Target, a CBS domain-containing protein from Nitrospirales: MATRVVTIEMDDSLEVVRDIFKKVRFHHLLVVDNQKLVGIISDRDMLKAVSTFVGTMSETTRDRATLNKRAHQIMSHHPVTVCSSCSLQEAAQLMLARGVSCLPVTTKNGEVLGIVTWKDVLRAVLDFDGFTDVS

Starting nanobody (VHH): EVQLVESGGGLVQPGGSLRLSCAASGFIFIIYYMSWVRQAPGKGLEWVSYIGHSDARINYADSVKGRFTISRDNSKNTLYLQMNSLRAEDTASYYCARSNGVNLRPDVWGQGTLVTVSS

Here is the predicted structure of the unmutated complex.
Amino acid sequence: MATRVVTIEMDDSLEVVRDIFKKVRFHHLLVVDNQKLVGIISDRDMLKAVSTFVGTMSETTRDRATLNKRAHQIMSHHPVTVCSSCSLQEAAQLMLARGVSCLPVTTKNGEVLGIVTWKDVLRAVLDFDGFTDVS
Amino acid sequence: EVQLVESGGGLVQPGGSLRLSCAASGFIFIIYYMSWVRQAPGKGLEWVSYIGHSDARINYADSVKGRFTISRDNSKNTLYLQMNSLRAEDTASYYCARSNGVNLRPDVWGQGTLVTVSS
């Protein structure tokens, strides 16, 4: 289980979301309200919401205004989650069953502890079977 | 190397103002929550304020509400604290601290900058 996760607030702007995605290598951000998970945003969700002309010579005021949207306006609500006692196999099975690429890990009270991704599953399989350092 | 460097402290009269700055380096600034914590002479640490990735999440200790304003500039990797209407009880070393949004516990601290409020 990976514990490295970035959370954002419901009222964080898509400008913040975009700027975070520009600087990190993961593809999902967990949206919180008072430390409790309320949603998830993928980099694909952000790309659909922000004009492709932002930051280009063709940018208009309307294009720029797409950055003023808030995280809660584009997030997926009620994401599928797991608790910290969930095995990696159970998480992988849930990902397949629900068609999701990551699972937030939460406490019973909904507080974010971390995230499990397909990359985490693949790394565990490779390490268990002796395929470490494959790069 | 991860560093936080505070500046802007000094001697000021009651009712005066100071602006503290905290220059951050060695890490991705925008993904962390930032905070100010102070320590009065001979006392323990007192949390003052924190700010999330932007001004969408800001909180203050009751003792400073209405007088202090926290802000950040993500393009300059800098955290600020504007302190107005300063009082003698605000005399302290002020520390910049970094935390993540998961648990808000600081994991990196600056060296501090001294603020003295005296007649």
């Amino acid at each position: 289980m990976a514990t490295r996760v970035v959370t954002i607030e419901m009222d964080d702007s898509l400008e913040v979301v975009r700027d975070i995605f520009k600087k990190v290598r993961f593809h999902h951000l967990l949206v919180v309200d008072n430390q409790k998970l309320v949603g998830i945003i993928s980099d694909r969700d952000m790309l659909k919401a922000v004009s492709t002309f932002v930051g280009t010579m063709s940018e208009t005021t309307r294009d720029r205004a797409t950055l003023n949207k808030r995280a809660h306006q584009i997030m997926s609500h009620h994401p599928v989650t797991v608790c910290s006692s969930c095995s990696l196999q159970e998480a992988a099975q849930l990902m397949l069953a629900r068609g999701v690429s990551c699972l937030p890990v939460t406490t019973k009270n909904g507080e974010v502890l971390g995230i499990v991704t397909w990359k985490d599953v693949l790394r565990a399989v490779l390490d268990f079977d002796g395929f470490t350092d494959v790069s | 190397e991860v560093q936080l460097v505070e500046s802007g402290g000094g001697l000021v009269q009651p009712g005066g103002s100071l602006r503290l700055s905290c220059a951050a380096s060695g890490f991705i600034f925008i993904i962390y929550y930032m905070s100010w914590v102070r320590q009065a002479p001979g006392k323990g640490l007192e949390w003052v304020s924190y700010i999330g990735h932007s001004d969408a999440r800001i909180n203050y200790a009751d003792s400073v509400k209405g007088r202090f304003t926290i802000s950040r500039d993500n393009s300059k990797n800098t955290l600020y604290l504007q302190m107005n209407s300063l009082r003698a009880e605000d005399t302290a070393s002020y520390y910049c601290a970094r935390s993540n949004g998961v648990n808000l516990r600081p994991d990196v601290w600056g060296q501090g900058t001294l603020v003295t409020v005296s007649s």

The site combines helix residues (Val16, Asp19, Ile20, Lys23), strands (Thr7 to Glu9, Val32, Leu113) and loops (including Val6, Asp11, Asp12, Gln35 and Val112). Numbering is sequential along each chain, not by an antibody scheme. All structures and binding effects here are computed, not measured. Each trial edits the template, the best nanobody so far.

Problem 1. CDR3 residues Asn100 and Pro106 have no steady target contact, and Leu104 grazes target Gln35. What do Asn100Asp, Leu104Pro and Pro106Leu do?

Solution. Predicted affinity falls. Asp100 gains a salt bridge to target Arg4, while Pro104 and Leu106 make no lasting contact. Moving a proline may reshape the loop at a cost the bridge cannot repay.

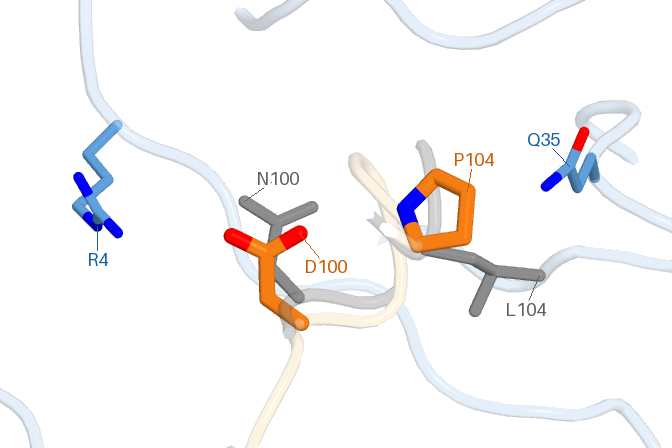
Asn100Asp and Leu104Pro with target Arg4 and Gln35; old side chains are gray, new ones orange and target residues blue. The close-ups each come from a single predicted structure, whose polar contacts are dashed; the text goes by what most predictions agree on, which may be fewer bonds.

Problem 2. His53 in CDR2 hydrogen-bonds to the target's Thr7 backbone and rests against its Ile8, Asp12, Val16 and Ile20. Leu104 brushes target Gln35. How do His53Pro and Leu104Gly fare?

Solution. Predicted affinity falls sharply, and no reliable binding pose emerges. Proline cannot donate histidine's hydrogen bond, and glycine may loosen CDR3.

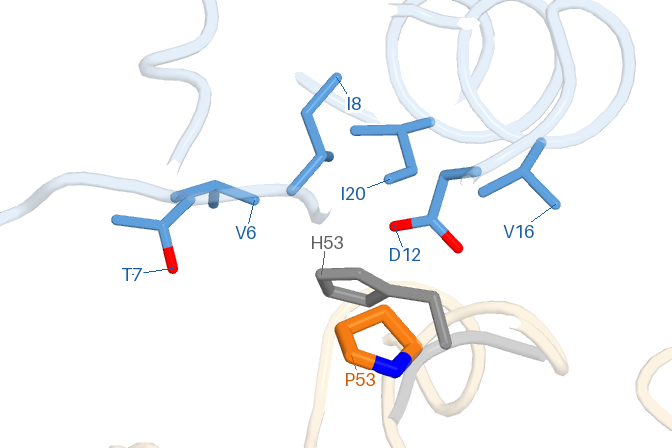
His53Pro laid onto the template's pose, with target Thr7, Ile8, Asp12, Val16 and Ile20.

Problem 3. Ile31 in CDR1 packs against target Val6 and Ile20, Ala56 in CDR2 against target Asp11 and Asp12, and Gly101 in CDR3 skims target Thr7 and Gln35. What follows from Ile31Met, Ala56Asn and Gly101Thr?

Solution. Predicted affinity falls steeply, with the nanobody's placement uncertain. Enlarging the small alanine and glycine could crowd the interface, though methionine may share the blame.

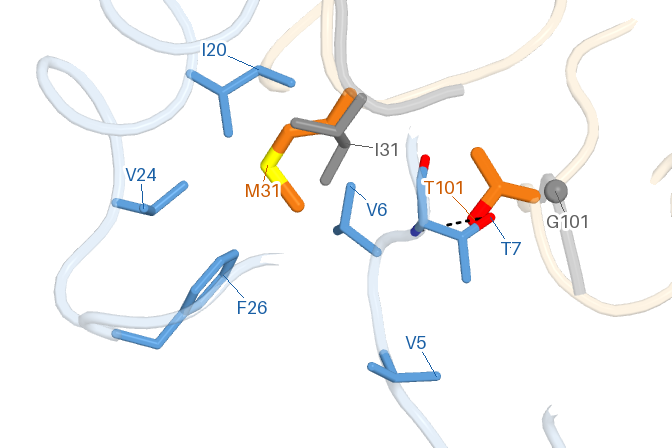
Ile31Met and Gly101Thr with target Val6, Thr7 and Ile20.

Problem 4. Ile31 lies against target Val6 and Ile20, Ser54 in CDR2 hydrogen-bonds to target Asp12, and Leu104 grazes target Gln35. What about Ile31Phe, Ser54Asp and Leu104Tyr?

Solution. There is a large fall in predicted affinity and no trustworthy pose. Asp54 would face another negative charge, and phenylalanine may be too bulky for isoleucine's place.

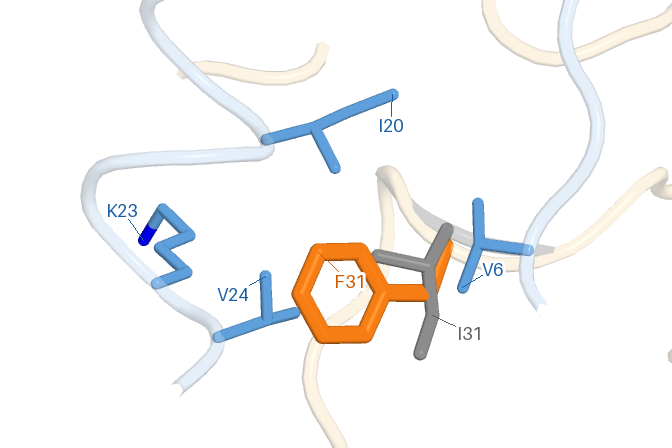
Ile31Phe laid onto the template's pose, with target Val6, Ile20 and Val24.

Problem 5. In CDR1, Ile28 packs against target Lys23, and Tyr33 both rests on and hydrogen-bonds to target Glu9. Leu104 brushes target Gln35. What do Ile28Val, Tyr33Arg and Leu104Tyr do?

Solution. Predicted affinity rises, and all three edits enter the template. Val28 still meets Lys23. Arg33 forms a salt bridge with Glu9 and hydrogen-bonds to target Thr7, through both side chain and backbone. Tyr104 settles against Gln35, and the Gly101 backbone also bonds to Thr7, although Ser54 and Ala56 lose their hold on target Asp12. Charge pairing and a better-gripped strand probably outweigh that loss, but no edit is isolated.

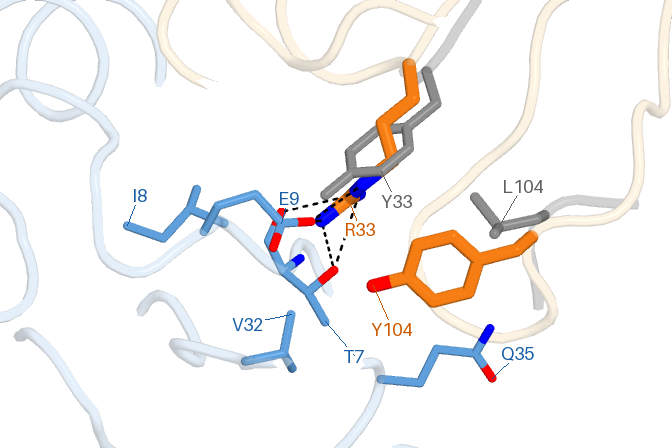
Tyr33Arg and Leu104Tyr with target Thr7, Glu9 and Gln35.

Problem 6. His53 bonds to the target's Thr7 backbone and packs among nearby side chains, its neighbor Asp55 has no steady contact, and Tyr104 leans on target Gln35. How do His53Phe, Asp55Gly and Tyr104Thr fare?

Solution. Predicted affinity falls a long way, leaving no dependable pose. Phenylalanine brings bulk without a hydrogen-bonding group, and threonine may be too short to cover Gln35.

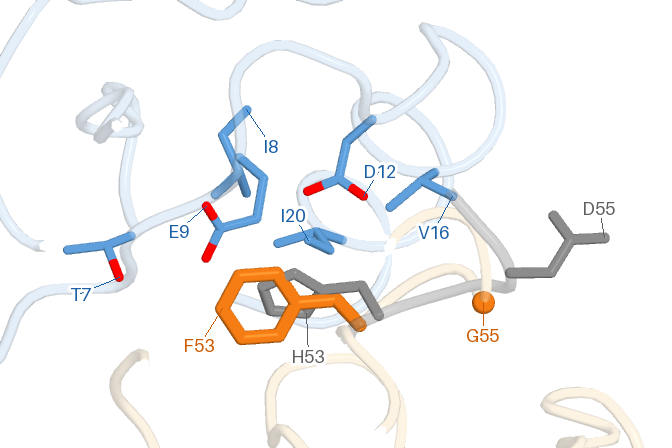
His53Phe and Asp55Gly laid onto the template's pose, with target Thr7, Asp12 and Val16.

Problem 7. Val28 touches target Lys23, His53 bonds to target Thr7, and Tyr104 rests on target Gln35. What comes of Val28Thr, His53Pro and Tyr104Pro?

Solution. The fall in predicted affinity is severe, and the pose is unresolved. Prolines could distort both CDR2 and CDR3 while removing rings that touched the target.

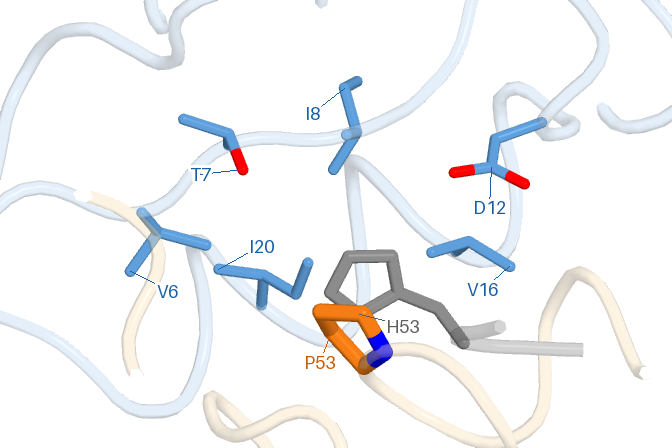
His53Pro with target Thr7, Ile8, Asp12, Val16 and Ile20.

Problem 8. Val28 meets target Lys23, Arg33 holds target Thr7 and Glu9, and Tyr104 covers target Gln35. What do Val28Ile, Arg33Tyr and Tyr104Thr do?

Solution. Predicted affinity falls. Ile28 keeps the Lys23 contact. Tyr33 packs against and hydrogen-bonds to Glu9, but the salt bridge and the Thr7 bonds from Arg33 and Gly101 are gone. Thr104 has no steady partner. A new bond from the nanobody's Val102 backbone to Gln35 apparently cannot compensate.

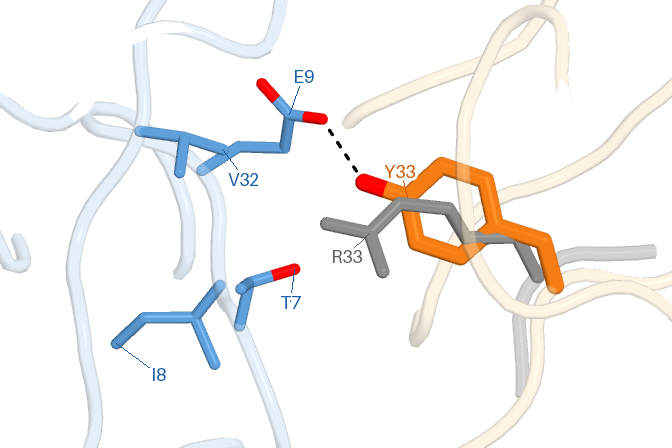
Arg33Tyr with target Thr7 and Glu9.

Problem 9. Ile31 packs against target Val6 and Ile20, Arg33 engages target Thr7 and Glu9, and Ser54 skims target Asp12 and Val16. What about Ile31Val, Arg33Lys and Ser54Pro?

Solution. Predicted affinity falls heavily, with no convincing pose. Lysine keeps the charge but may not span arginine's hydrogen bonds. The smaller valine or rigid proline could equally be responsible.

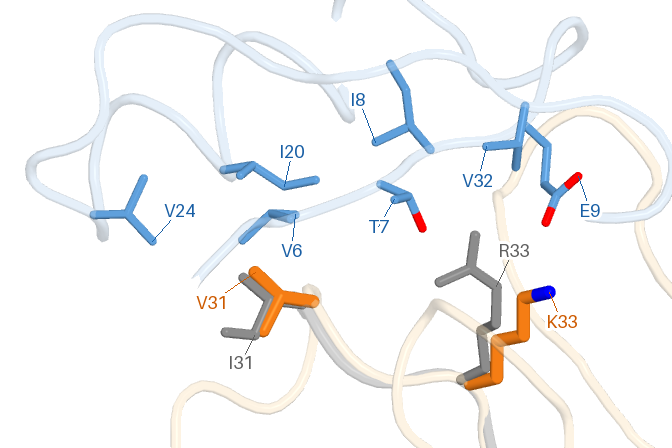
Ile31Val and Arg33Lys laid onto the template's pose, with target Val6, Thr7, Glu9 and Ile20.

Problem 10. Ile31 sits against target Val6 and Ile20, while Val102 in CDR3 lightly touches target Val5, Val112 and Leu113. How do Ile31Met and Val102Trp fare?

Solution. Predicted affinity falls sharply. Met31 keeps Val6 and reaches target Val24 and Phe26, but leaves Ile20. Trp102 spreads over target Arg4, Val5, Leu113 and Gly114. These broader contacts do not explain the result, though losing Ile20 may matter.

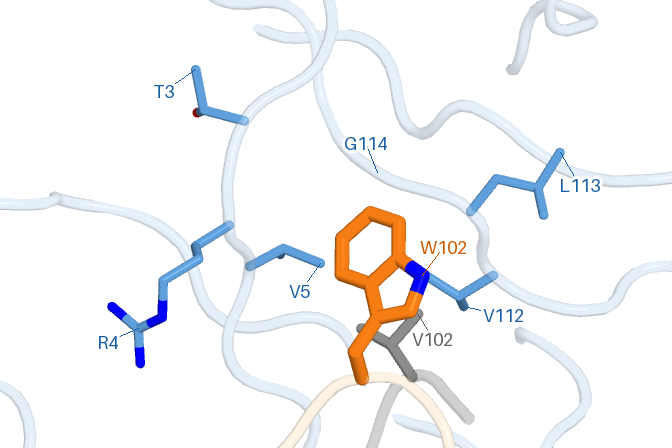
Val102Trp with target Arg4, Val5, Leu113 and Gly114.

Problem 11. In CDR2, His53 bonds to the target's Thr7 backbone and packs against its Ile8, Asp12, Val16 and Ile20, while Arg57 forms a salt bridge with target Glu9. What do His53Asn and Arg57Val do?

Solution. Predicted affinity rises, and the template takes both edits. Asn53 only brushes the target, and Val57 packs against Glu9. Ser54 regains its hydrogen bond to Asp12, and Ala56 rests on that residue again. Smaller side chains may let CDR2 sit closer, and with Arg33 already pairing with Glu9, a second arginine may be dispensable.

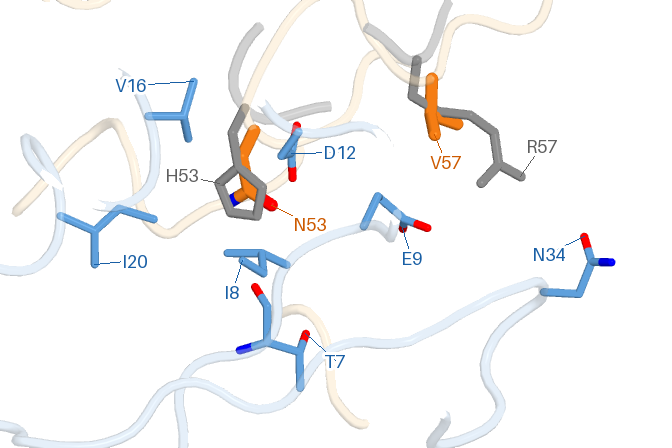
His53Asn and Arg57Val with target Thr7, Glu9, Asp12 and Val16.

Problem 12. In CDR1, Ile30 packs against target Val16 and Ile20, and Ile31 against target Val6 and Ile20. Asn53 skims the target's Thr7 to Glu9, Asp12 and Val16. What follows from Ile30Val, Ile31Leu and Asn53Val?

Solution. Predicted affinity falls. Val30 trades Val16 for target Asp19, Leu31 adds target Val24, and Val53 and Ser54 now lie against Val16. The hydrophobic patch stays covered, so the cause is unclear; the isoleucines may simply fit better.

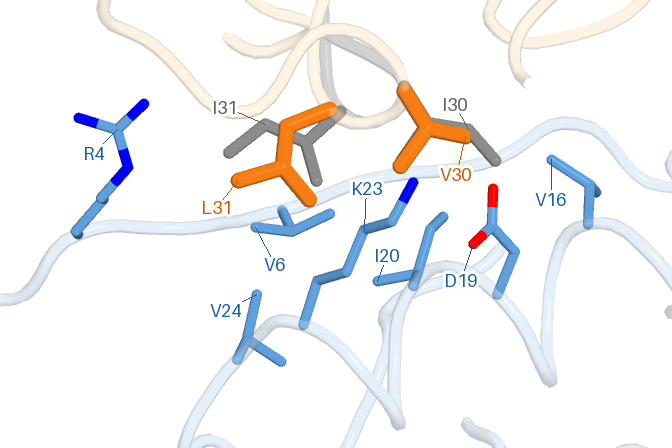
Ile31Leu and Ile30Val with target Val6, Val16, Asp19, Ile20 and Val24.

Problem 13. Val57 rests on target Glu9, and Val102 now packs against target Val112 and Leu113. What about Val57Glu and Val102Arg?

Solution. A steep fall in predicted affinity comes with no credible pose. Glu57 would probably repel Glu9, and Arg102 would put a charge against hydrophobic side chains.

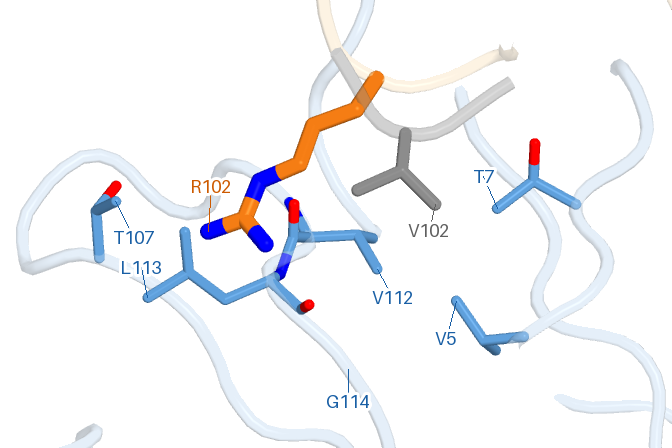
Val102Arg laid onto the template's pose, with target Val5, Val112 and Leu113.

Problem 14. Val28 packs against target Lys23, and Tyr104 against target Gln35. How do Val28Thr and Tyr104Thr fare?

Solution. Predicted affinity falls markedly. Thr28 still meets Lys23, but Thr104 only grazes Gln35. Arg33 gains packing against target Thr7, while Gly101 loses its bond there. That bond also vanishes with Thr104 in trial 8, suggesting that tyrosine helps position CDR3, though the more polar Thr28 may contribute.

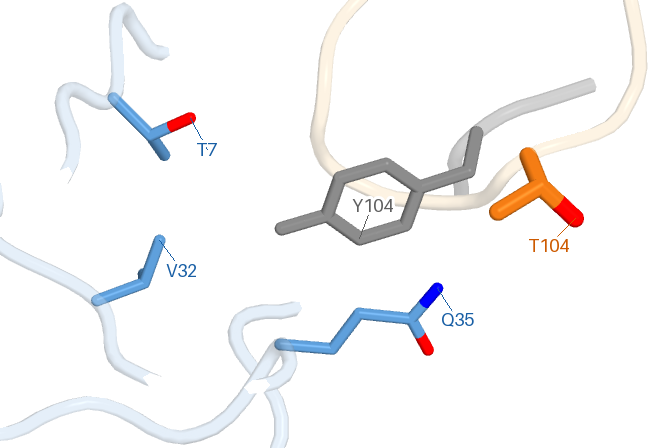
Tyr104Thr with target Thr7, Val32 and Gln35.

Problem 15. Tyr32 in CDR1 has no steady contact, Arg33 grips target Thr7 and Glu9, and Ala56 lies against target Asp11 and Asp12. What do Tyr32Arg, Arg33Tyr and Ala56Ile do?

Solution. Predicted affinity falls greatly, and the pose becomes doubtful. Arginine moved one position probably cannot reach the same partners, and isoleucine may crowd the aspartates.

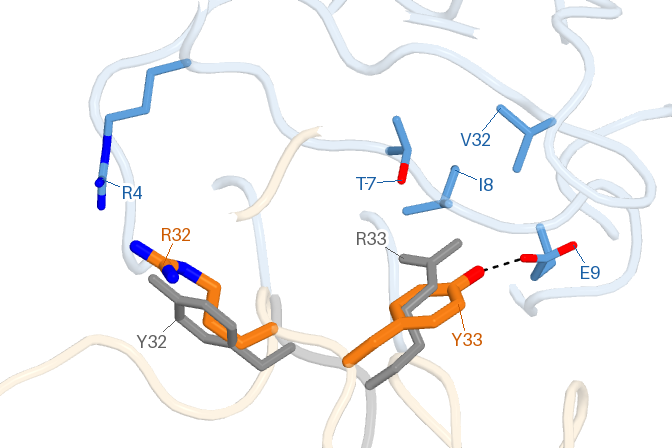
Arg33Tyr and Tyr32Arg with target Arg4, Thr7 and Glu9.

The best design comes from trial 11 and carries Ile28Val, Tyr33Arg, His53Asn, Arg57Val and Leu104Tyr. Its modelled interface is confident, and its predicted affinity is far above the start's.

Final nanobody: EVQLVESGGGLVQPGGSLRLSCAASGFVFIIYRMSWVRQAPGKGLEWVSYIGNSDAVINYADSVKGRFTISRDNSKNTLYLQMNSLRAEDTASYYCARSNGVNYRPDVWGQGTLVTVSS

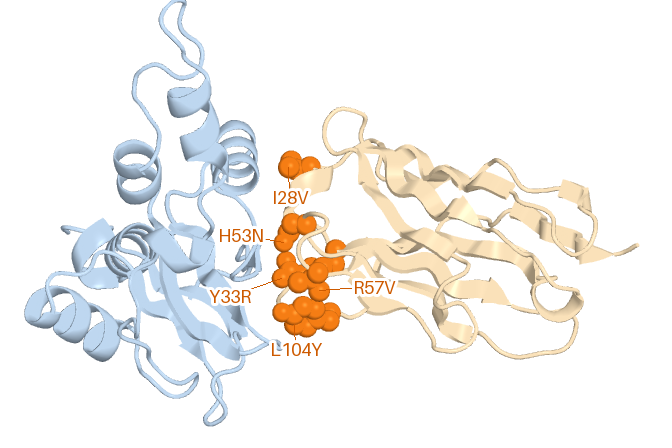
The final complex, with the target pale blue, the nanobody pale orange and side chains that differ from the start as orange spheres.

For this target, the predictions favor a polar grip on the Thr7 to Glu9 strand, flanked by hydrophobic packing. Nanobody Arg33 pairs with target Glu9 and, along with the Gly101 backbone, bonds to target Thr7. Isoleucines at nanobody positions 30 and 31 cover target Val6, Val16 and Ile20, while Val28 meets target Lys23. CDR2 does best with compact, uncharged residues where it meets the target: Asn53, Ser54 bonding to target Asp12, Ala56 against target Asp11 and Asp12, and Val57 against target Glu9. In CDR3, Val102 suits target Val112 and Leu113, and the Tyr104 ring suits target Gln35.

The predictions disfavor acidic residues facing target Glu9 or Asp12 and new prolines in CDR2 or CDR3. On the nanobody, they also disfavor replacing Ile31 or Arg33, enlarging Ala56, Gly101 or Val102, and shortening Tyr104. Because every trial combines edits, these preferences for individual positions remain inferences.